Scientist: What is the target, and where does the binder sit?

Colleague: It is a segment of the chaperone heat shock cognate 70. A nanobody lies across its helices, on a largely hydrophobic patch with charged edges. All structures and binding effects here are model predictions, not experimental findings.

Scientist: The target sequence is MVNEAEKYRTEDEKQKENIQSKNALESYCFNMKSTMEDEKLKDKISESDKQIIMDKCNDTIKWLDSNQLADKEEYEHK

The starting nanobody, numbered sequentially rather than by an antibody scheme, is QVQLVESGGGLVQAGDSLRLSCAASGRASEFDADGWFRQALGKEREFVAVILLLFDFPYYTDSVKGRFTISRDNAKNTVYLQMNSLKPEDTAVYYCARGEINNFYEALDEEGYDYWGQGTQVTVSS

Folding the sequences together gives this model.
């Protein structure tokens, strides 16, 4: 039987995990965008592939700004 | 701890197709890249293809674009390399790899990958 203290601990852990996932996703997106602006990739990646990555990163960042937290499965689809 | 096991290699003729599979035993992170590298006899191991799991985004070295397709089955935790219109110069040991990447450069570099399969031989005769 779950007691009240265990219930609150689980909710705290869930909130912490959601914040960490948001931060990791933002960091991933900004790192990818930064790489796409690097001159060293000019000959390695096409402009169309670069734009695909930039668009996905920007859409993800915009989604994160308009939403609070998402579960892990939503991040995998983005 | 992740273990990767390749399969699907073999001896084929130029123009034939093969599908390589790479089954993983550990859970994938959304920030993982799953890659294929190859090493021909007497050559350095070289990048072939990668799929960025978060964006489901494939990227290929120029020599295989239009002929090879990387894909992933999330339910089976398995990545595939469909190799069409094979040429003798595609002959190599093919390795799958997985690493948690922080930027696109790491996806193209073997040093960005923490886990490697044992390799599967692909031989394309003329």
């Amino acid at each position: 039987m779950v007691n009240e203290a265990e219930k609150y601990r689980t909710e705290d852990e869930k909130q912490k995990e959601n914040i960490q996932s948001k931060n990791a996703l933002e960091s991933y997106c900004f790192n990818m965008k930064s790489t796409m602006e690097d001159e060293k990739l000019k000959d390695k990646i096409s402009e169309s592939d670069k734009q695909i990555i930039m668009d996905k990163c920007n859409d993800t960042i915009k989604w994160l700004d308009s939403n609070q937290l998402a579960d892990k499965e939503e991040y995998e689809h983005k | 701890q992740v273990q990767l096991v390749e399969s699907g290699g073999g001896l084929v003729q130029a123009g034939d197709s093969l599908r390589l599979s790479c089954a993983a035993s550990g859970r994938a992170s959304e920030f993982d890249a799953d890659g294929w590298f190859r090493q021909a006899l007497g050559k350095e191991r070289e990048f072939v293809a990668v799929i960025l799991l978060l964006f489901d985004f494939p990227y290929y070295t120029d020599s295989v674009k239009g002929r090879f397709t990387i894909s992933r089955d999330n339910a089976k935790n398995t990545v595939y390399l469909q190799m069409n219109s094979l040429k003798p110069e595609d002959t190599a040991v093919y390795y799958c790899a997985r690493g948690e990447i922080n930027n696109f450069y790491e996806a193209l570099d073997e040093e960005g990958y923490d886990y490697w399969g044992q390799g599967t031989q692909v031989t394309v005769s003329s």

Which residues meet?

Colleague: The binder's CDR1 and CDR2 loops surround target Tyr28, and CDR2 extends to Ile53 and Cys57. CDR3 covers target Met32 through Ile45.

Scientist: Each candidate modifies the working design, the best so far, and is compared with it. What about leucine 54 to valine? In CDR2, the leucine rests on target Leu25 and Tyr28.

Colleague: Predicted affinity decreases sharply. Valine keeps only Tyr28, probably because it is too short to span both.

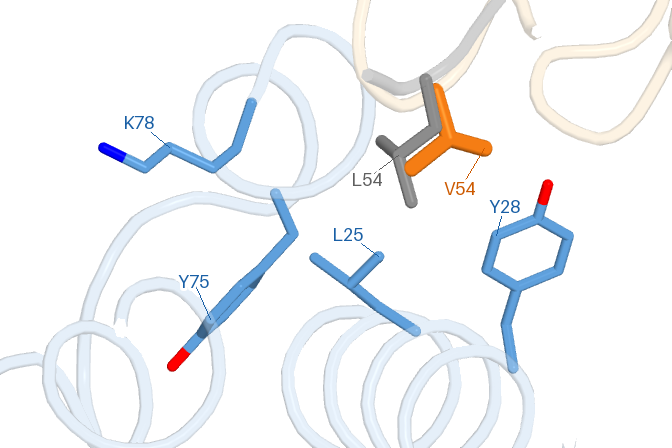
Leucine 54 to valine near target Leu25 and Tyr28, with old side chains gray, new ones orange and target residues blue. Throughout, dashed lines are the polar contacts of just the one model drawn; the description keeps to bonds found in a majority of the models.

Scientist: And phenylalanine 31 to glutamine with isoleucine 101 to valine? Phe31 in CDR1 touches target Ala24, Leu25 and Tyr28, while Ile101 in CDR3 touches Met32.

Colleague: Predicted affinity increases, so this becomes the working design. Both new residues contact Tyr28, and binder Phe55 gains target Met32 and Ile53. Smaller side chains may let CDR2 settle closer, though this pair cannot separate their effects.

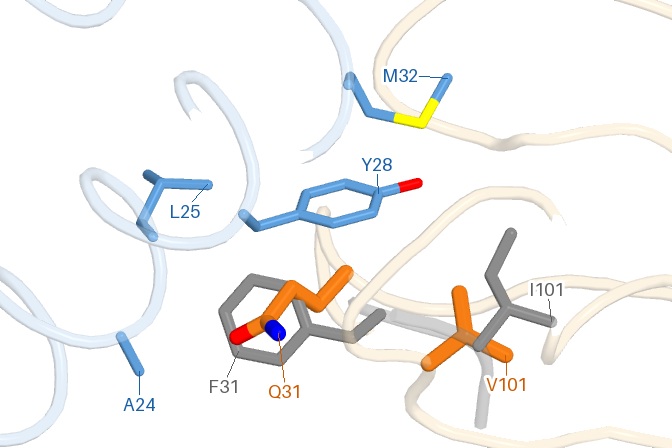
Phenylalanine 31 to glutamine and isoleucine 101 to valine, near target Tyr28 and Met32.

Scientist: Binder Phe55 now contacts target Tyr28, Met32, Ile53, Lys56 and Cys57. What does phenylalanine 55 to serine do?

Colleague: It brings a large decrease in predicted affinity, and the complex cannot be modelled reliably. A small polar residue presumably leaves that hydrophobic hollow empty.

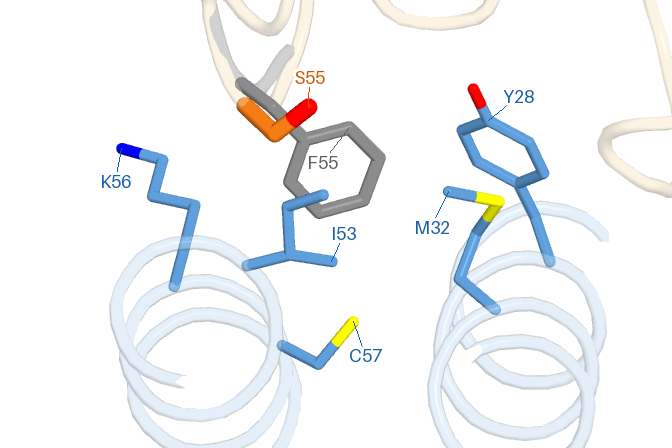
Phenylalanine 55 to serine, overlaid on the earlier pose, near target Tyr28, Met32 and Ile53.

Scientist: Take leucine 54 to asparagine with asparagine 102 to glutamine. Leu54 touches target Tyr28 and Lys56, and Asn102 in CDR3 has a backbone hydrogen bond to target Asn31.

Colleague: Predicted affinity decreases steeply, with no dependable placement of the binder. Losing leucine's hydrophobic surface is a plausible cause, but either substitution could contribute.

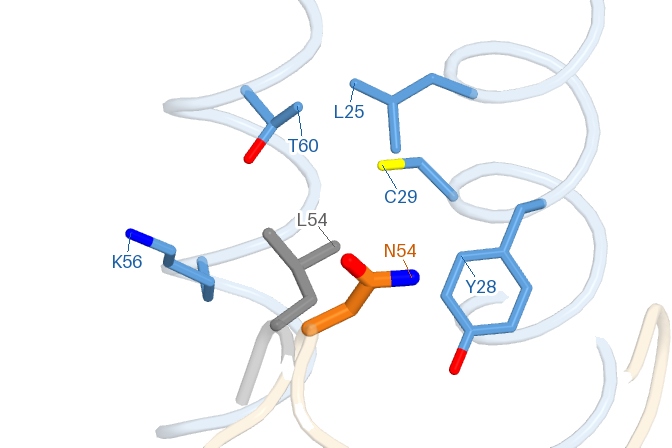
Leucine 54 to asparagine, overlaid on the earlier pose, near target Tyr28 and Lys56.

Scientist: How about glutamine 31 to tryptophan? The glutamine touches only target Tyr28.

Colleague: The decrease in predicted affinity is large. Tryptophan adds Ala24 and Leu25, but binder Val101 leaves Tyr28 and Asn102 loses its hydrogen bond. With the loops arranged this way, the bulky ring may displace CDR3.

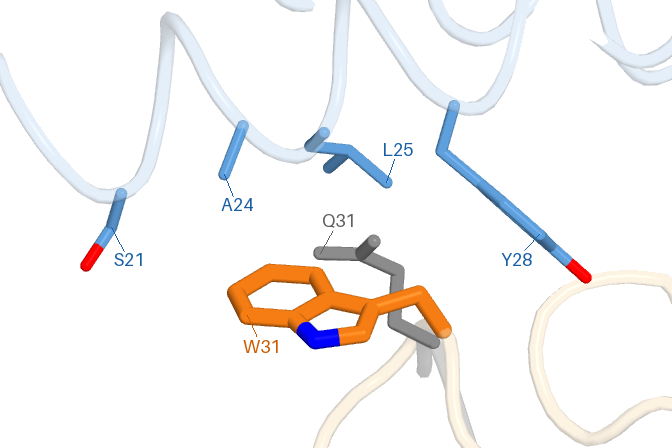
Glutamine 31 to tryptophan near target Ala24, Leu25 and Tyr28.

Scientist: What about leucine 54 to glutamine with phenylalanine 57 to lysine? Leu54 lies against target Tyr28 and Lys56, and Phe57, also in CDR2, against Asp49 and Ile53.

Colleague: Predicted affinity decreases greatly. Gln54 hydrogen-bonds to target Thr60 and the Lys78 backbone, and Lys57 forms a salt bridge with Asp49 but leaves Ile53. These polar links probably cannot repay the cost of shedding water and losing hydrophobic packing.

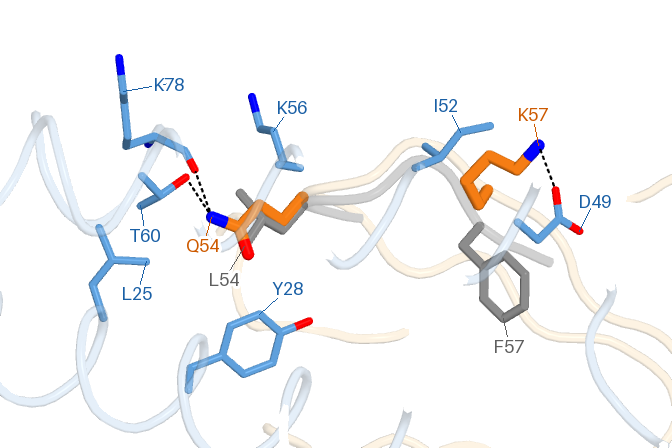
Leucine 54 to glutamine and phenylalanine 57 to lysine, near target Asp49, Thr60 and Lys78.

Scientist: Consider glutamine 31 to methionine with leucine 54 to isoleucine. Both current residues touch target Tyr28, and Leu54 also meets Lys56.

Colleague: Here predicted affinity decreases. Both reach target Leu25, but position 54 leaves Lys56, and binder Phe55 loses Met32 and Ile53. Packing toward Leu25 may come at Phe55's expense.

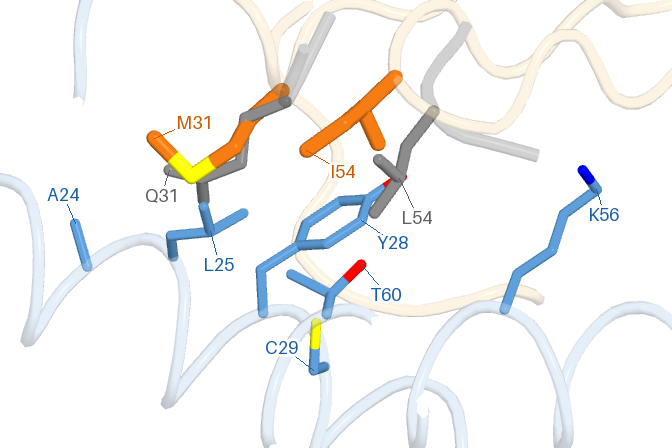
Glutamine 31 to methionine and leucine 54 to isoleucine, near target Leu25, Tyr28 and Lys56.

Scientist: And glutamine 31 to phenylalanine with phenylalanine 104 to leucine? Gln31 meets target Tyr28, while Phe104 in CDR3 covers Met32, Thr35, Leu41 and Ile45.

Colleague: Predicted affinity decreases by a wide margin. Phe31 adds Ala24 and Leu25, but Leu104 touches only Met36 and Ile45, perhaps underfilling the patch.

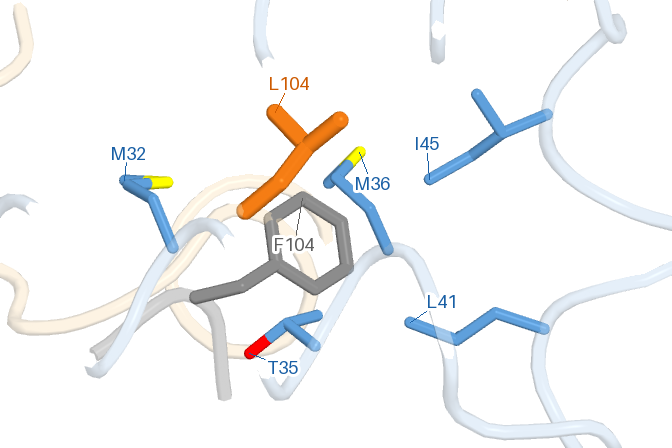
Phenylalanine 104 to leucine near target Met32, Met36, Leu41 and Ile45.

Scientist: What does glutamine 31 to phenylalanine do alone, starting from that same Tyr28 contact?

Colleague: Predicted affinity decreases, though less, suggesting that Leu104 carries its own cost. Phe31 again gains Ala24 and Leu25, while binder Phe55 loses Met32 and Val101 loses Tyr28. Glutamine seems to suit its present neighbors better, so it stays.

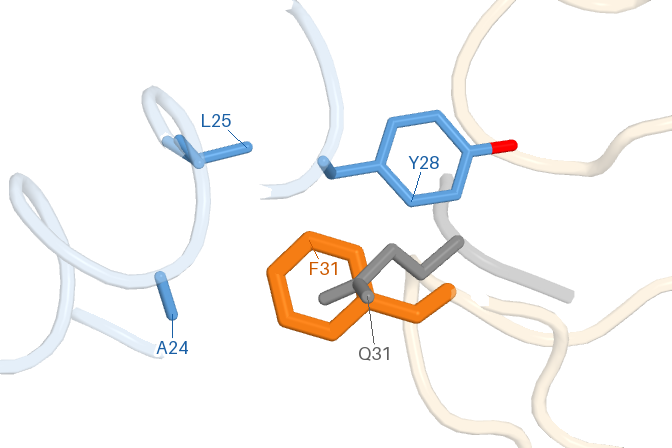
Glutamine 31 to phenylalanine near target Ala24, Leu25 and Tyr28.

Scientist: What of phenylalanine 57 to tyrosine, where the ring meets target Asp49 and Ile53?

Colleague: Predicted affinity is essentially unchanged, and Phe57 is retained. Tyrosine keeps both contacts, its hydroxyl apparently adding little.

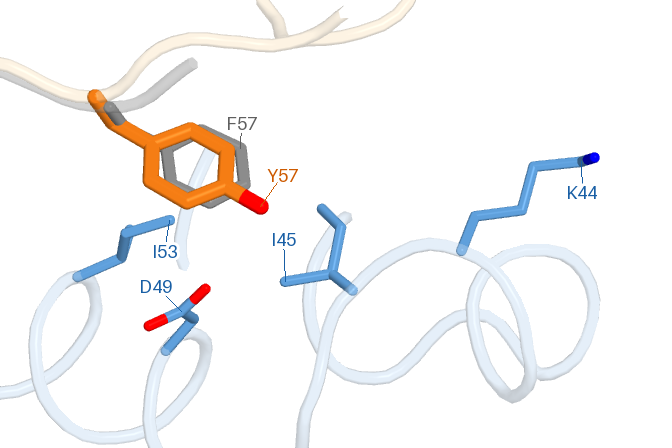
Phenylalanine 57 to tyrosine near target Asp49 and Ile53.

Scientist: Take leucine 52 to phenylalanine with tyrosine 59 to arginine, both in CDR2. Leu52 grazes target Tyr28 and Met32, and Tyr59 rests on Lys44 and Ile45.

Colleague: There is a large decrease in predicted affinity. Phe52 meets Met32, but Arg59 hardly reaches the target and binder Asn102 loses its hydrogen bond. Crowding by the new ring or positive charge beside Lys44 could be responsible.

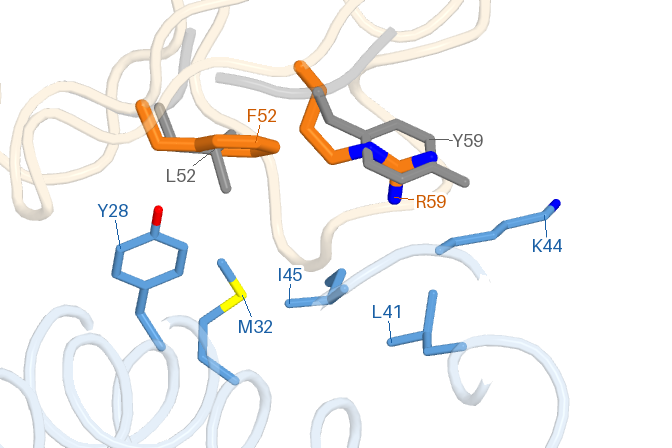
Leucine 52 to phenylalanine and tyrosine 59 to arginine, near target Met32, Lys44 and Ile45.

Scientist: How does serine 29 to arginine fare? This CDR1 serine has no lasting contact with the target.

Colleague: Predicted affinity increases, and Arg29 joins the working design. It only brushes target Tyr75, Glu76 and His77, but binder Arg27 now meets Glu76, and Ala28 and Glu30 form backbone hydrogen bonds with His77 and Tyr75. The benefit seems indirect, with CDR1 pairing along the target's C-terminal end.

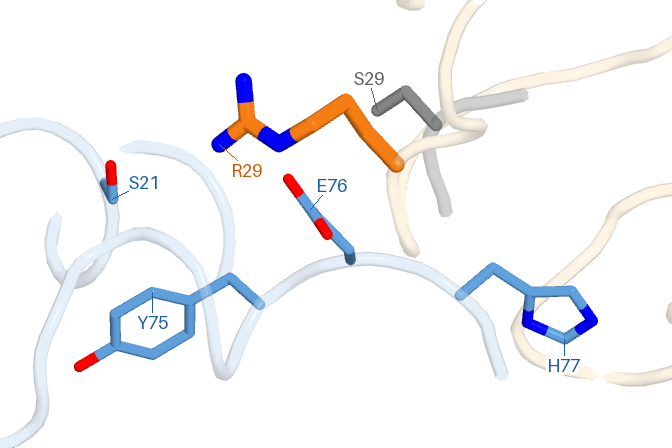
Serine 29 to arginine near target Tyr75, Glu76 and His77.

Scientist: And phenylalanine 57 to leucine with tyrosine 105 to serine? Phe57 touches target Ile45, Asp49 and Ile53. Tyr105 in CDR3 touches Thr35 and Leu41 and hydrogen-bonds to Asp38.

Colleague: Predicted affinity holds about level, so neither is adopted. Leu57 contacts Asp49, Ile52 and Ile53, while Ser105 loses touch with the target. Tyr105 may be dispensable, or a new hydrogen bond from binder Tyr59 to Asp49 may compensate.

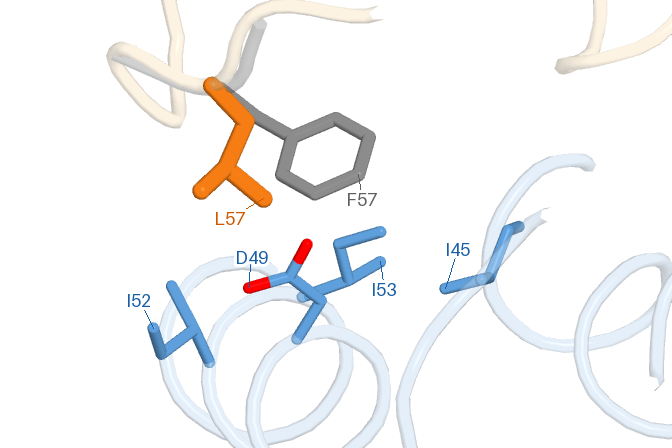
Phenylalanine 57 to leucine near target Asp49, Ile52 and Ile53.

Scientist: What about leucine 54 to valine with phenylalanine 55 to tyrosine? Both touch target Tyr28 and Lys56, and Phe55 also meets Met32, Ile53 and Cys57.

Colleague: Predicted affinity decreases drastically, and no convincing binding arrangement emerges. Valine is already costly alone, so any penalty for burying tyrosine's hydroxyl remains uncertain.

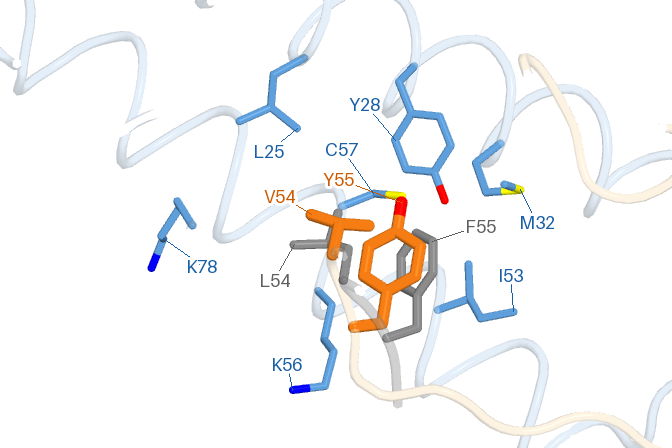
Leucine 54 to valine and phenylalanine 55 to tyrosine, near target Tyr28, Met32 and Cys57.

Scientist: Consider glutamate 30 to tyrosine with tyrosine 59 to glycine. Glu30 touches target Leu25 and Tyr75 through His77, hydrogen-bonding to Tyr75 and His77. Tyr59 rests on Lys44.

Colleague: Predicted affinity decreases substantially. Tyr30 hydrogen-bonds to the backbones of target Ala24, Leu25 and Glu76, but binder Ala28 loses its link to His77, and Gly59 makes no stable contact. Losing the ring at 59 may matter, although CDR1 also rearranges.

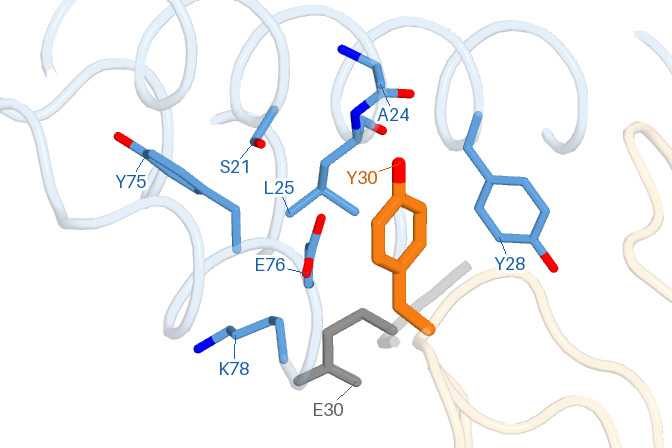
Glutamate 30 to tyrosine near target Ala24, Leu25 and Glu76.

Scientist: And glutamate 30 to valine with glutamine 31 to tryptophan? Glu30 holds target Leu25 and Tyr75 through His77, while Gln31 touches Tyr28.

Colleague: Predicted affinity increases, and both are kept. Val30 pairs its backbone with target Glu76, and Trp31 spans Ser21, Ala24, Leu25, Tyr28, Tyr75 and Glu76. Tryptophan is unfavorable in the earlier setting, so Arg29 and Val30 may position it to bridge the helix and the C-terminal end. Neither substitution is isolated in this background.

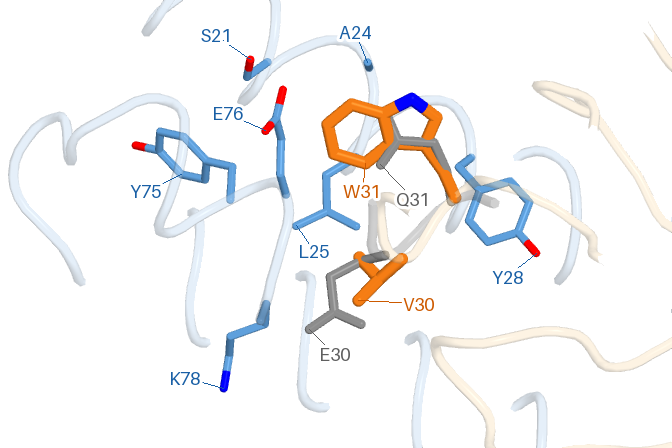
Glutamate 30 to valine and glutamine 31 to tryptophan, near target Tyr28, Tyr75 and Glu76.

Scientist: Which design is best overall?

Colleague: That one, carrying Arg29, Val30, Trp31 and Val101. Its modelled interface is confident, and its predicted affinity is far above the start. Its sequence is QVQLVESGGGLVQAGDSLRLSCAASGRARVWDADGWFRQALGKEREFVAVILLLFDFPYYTDSVKGRFTISRDNAKNTVYLQMNSLKPEDTAVYYCARGEVNNFYEALDEEGYDYWGQGTQVTVSS

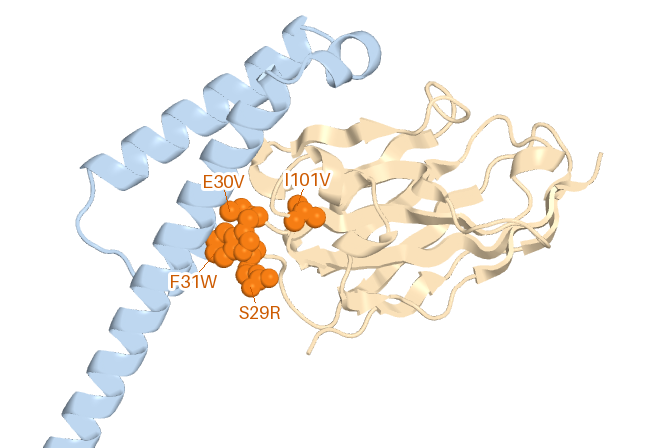
The final complex, with target pale blue, binder pale orange and side chains differing from the start as orange spheres.

Scientist: What does this target want from a binder?

Colleague: The predictions favor a hydrophobic core: binder Leu54 against target Tyr28 and Lys56, Phe55 among Tyr28, Met32, Ile53 and Cys57, and Phe104 over Met32, Leu41 and Ile45. Position 57 accepts either ring tried, and apparently leucine. Tyr59 seems worth keeping, though it changes only in pairs, while Tyr105 looks less essential.

They also favor Arg29 and CDR1 backbone pairing with the target's C-terminal end, with Trp31 helping only in the design containing Arg29 and Val30. They argue against shortening 54 or 55, trading hydrophobic packing for polar links, and adding bulk that gains contacts locally while loosening the other loops.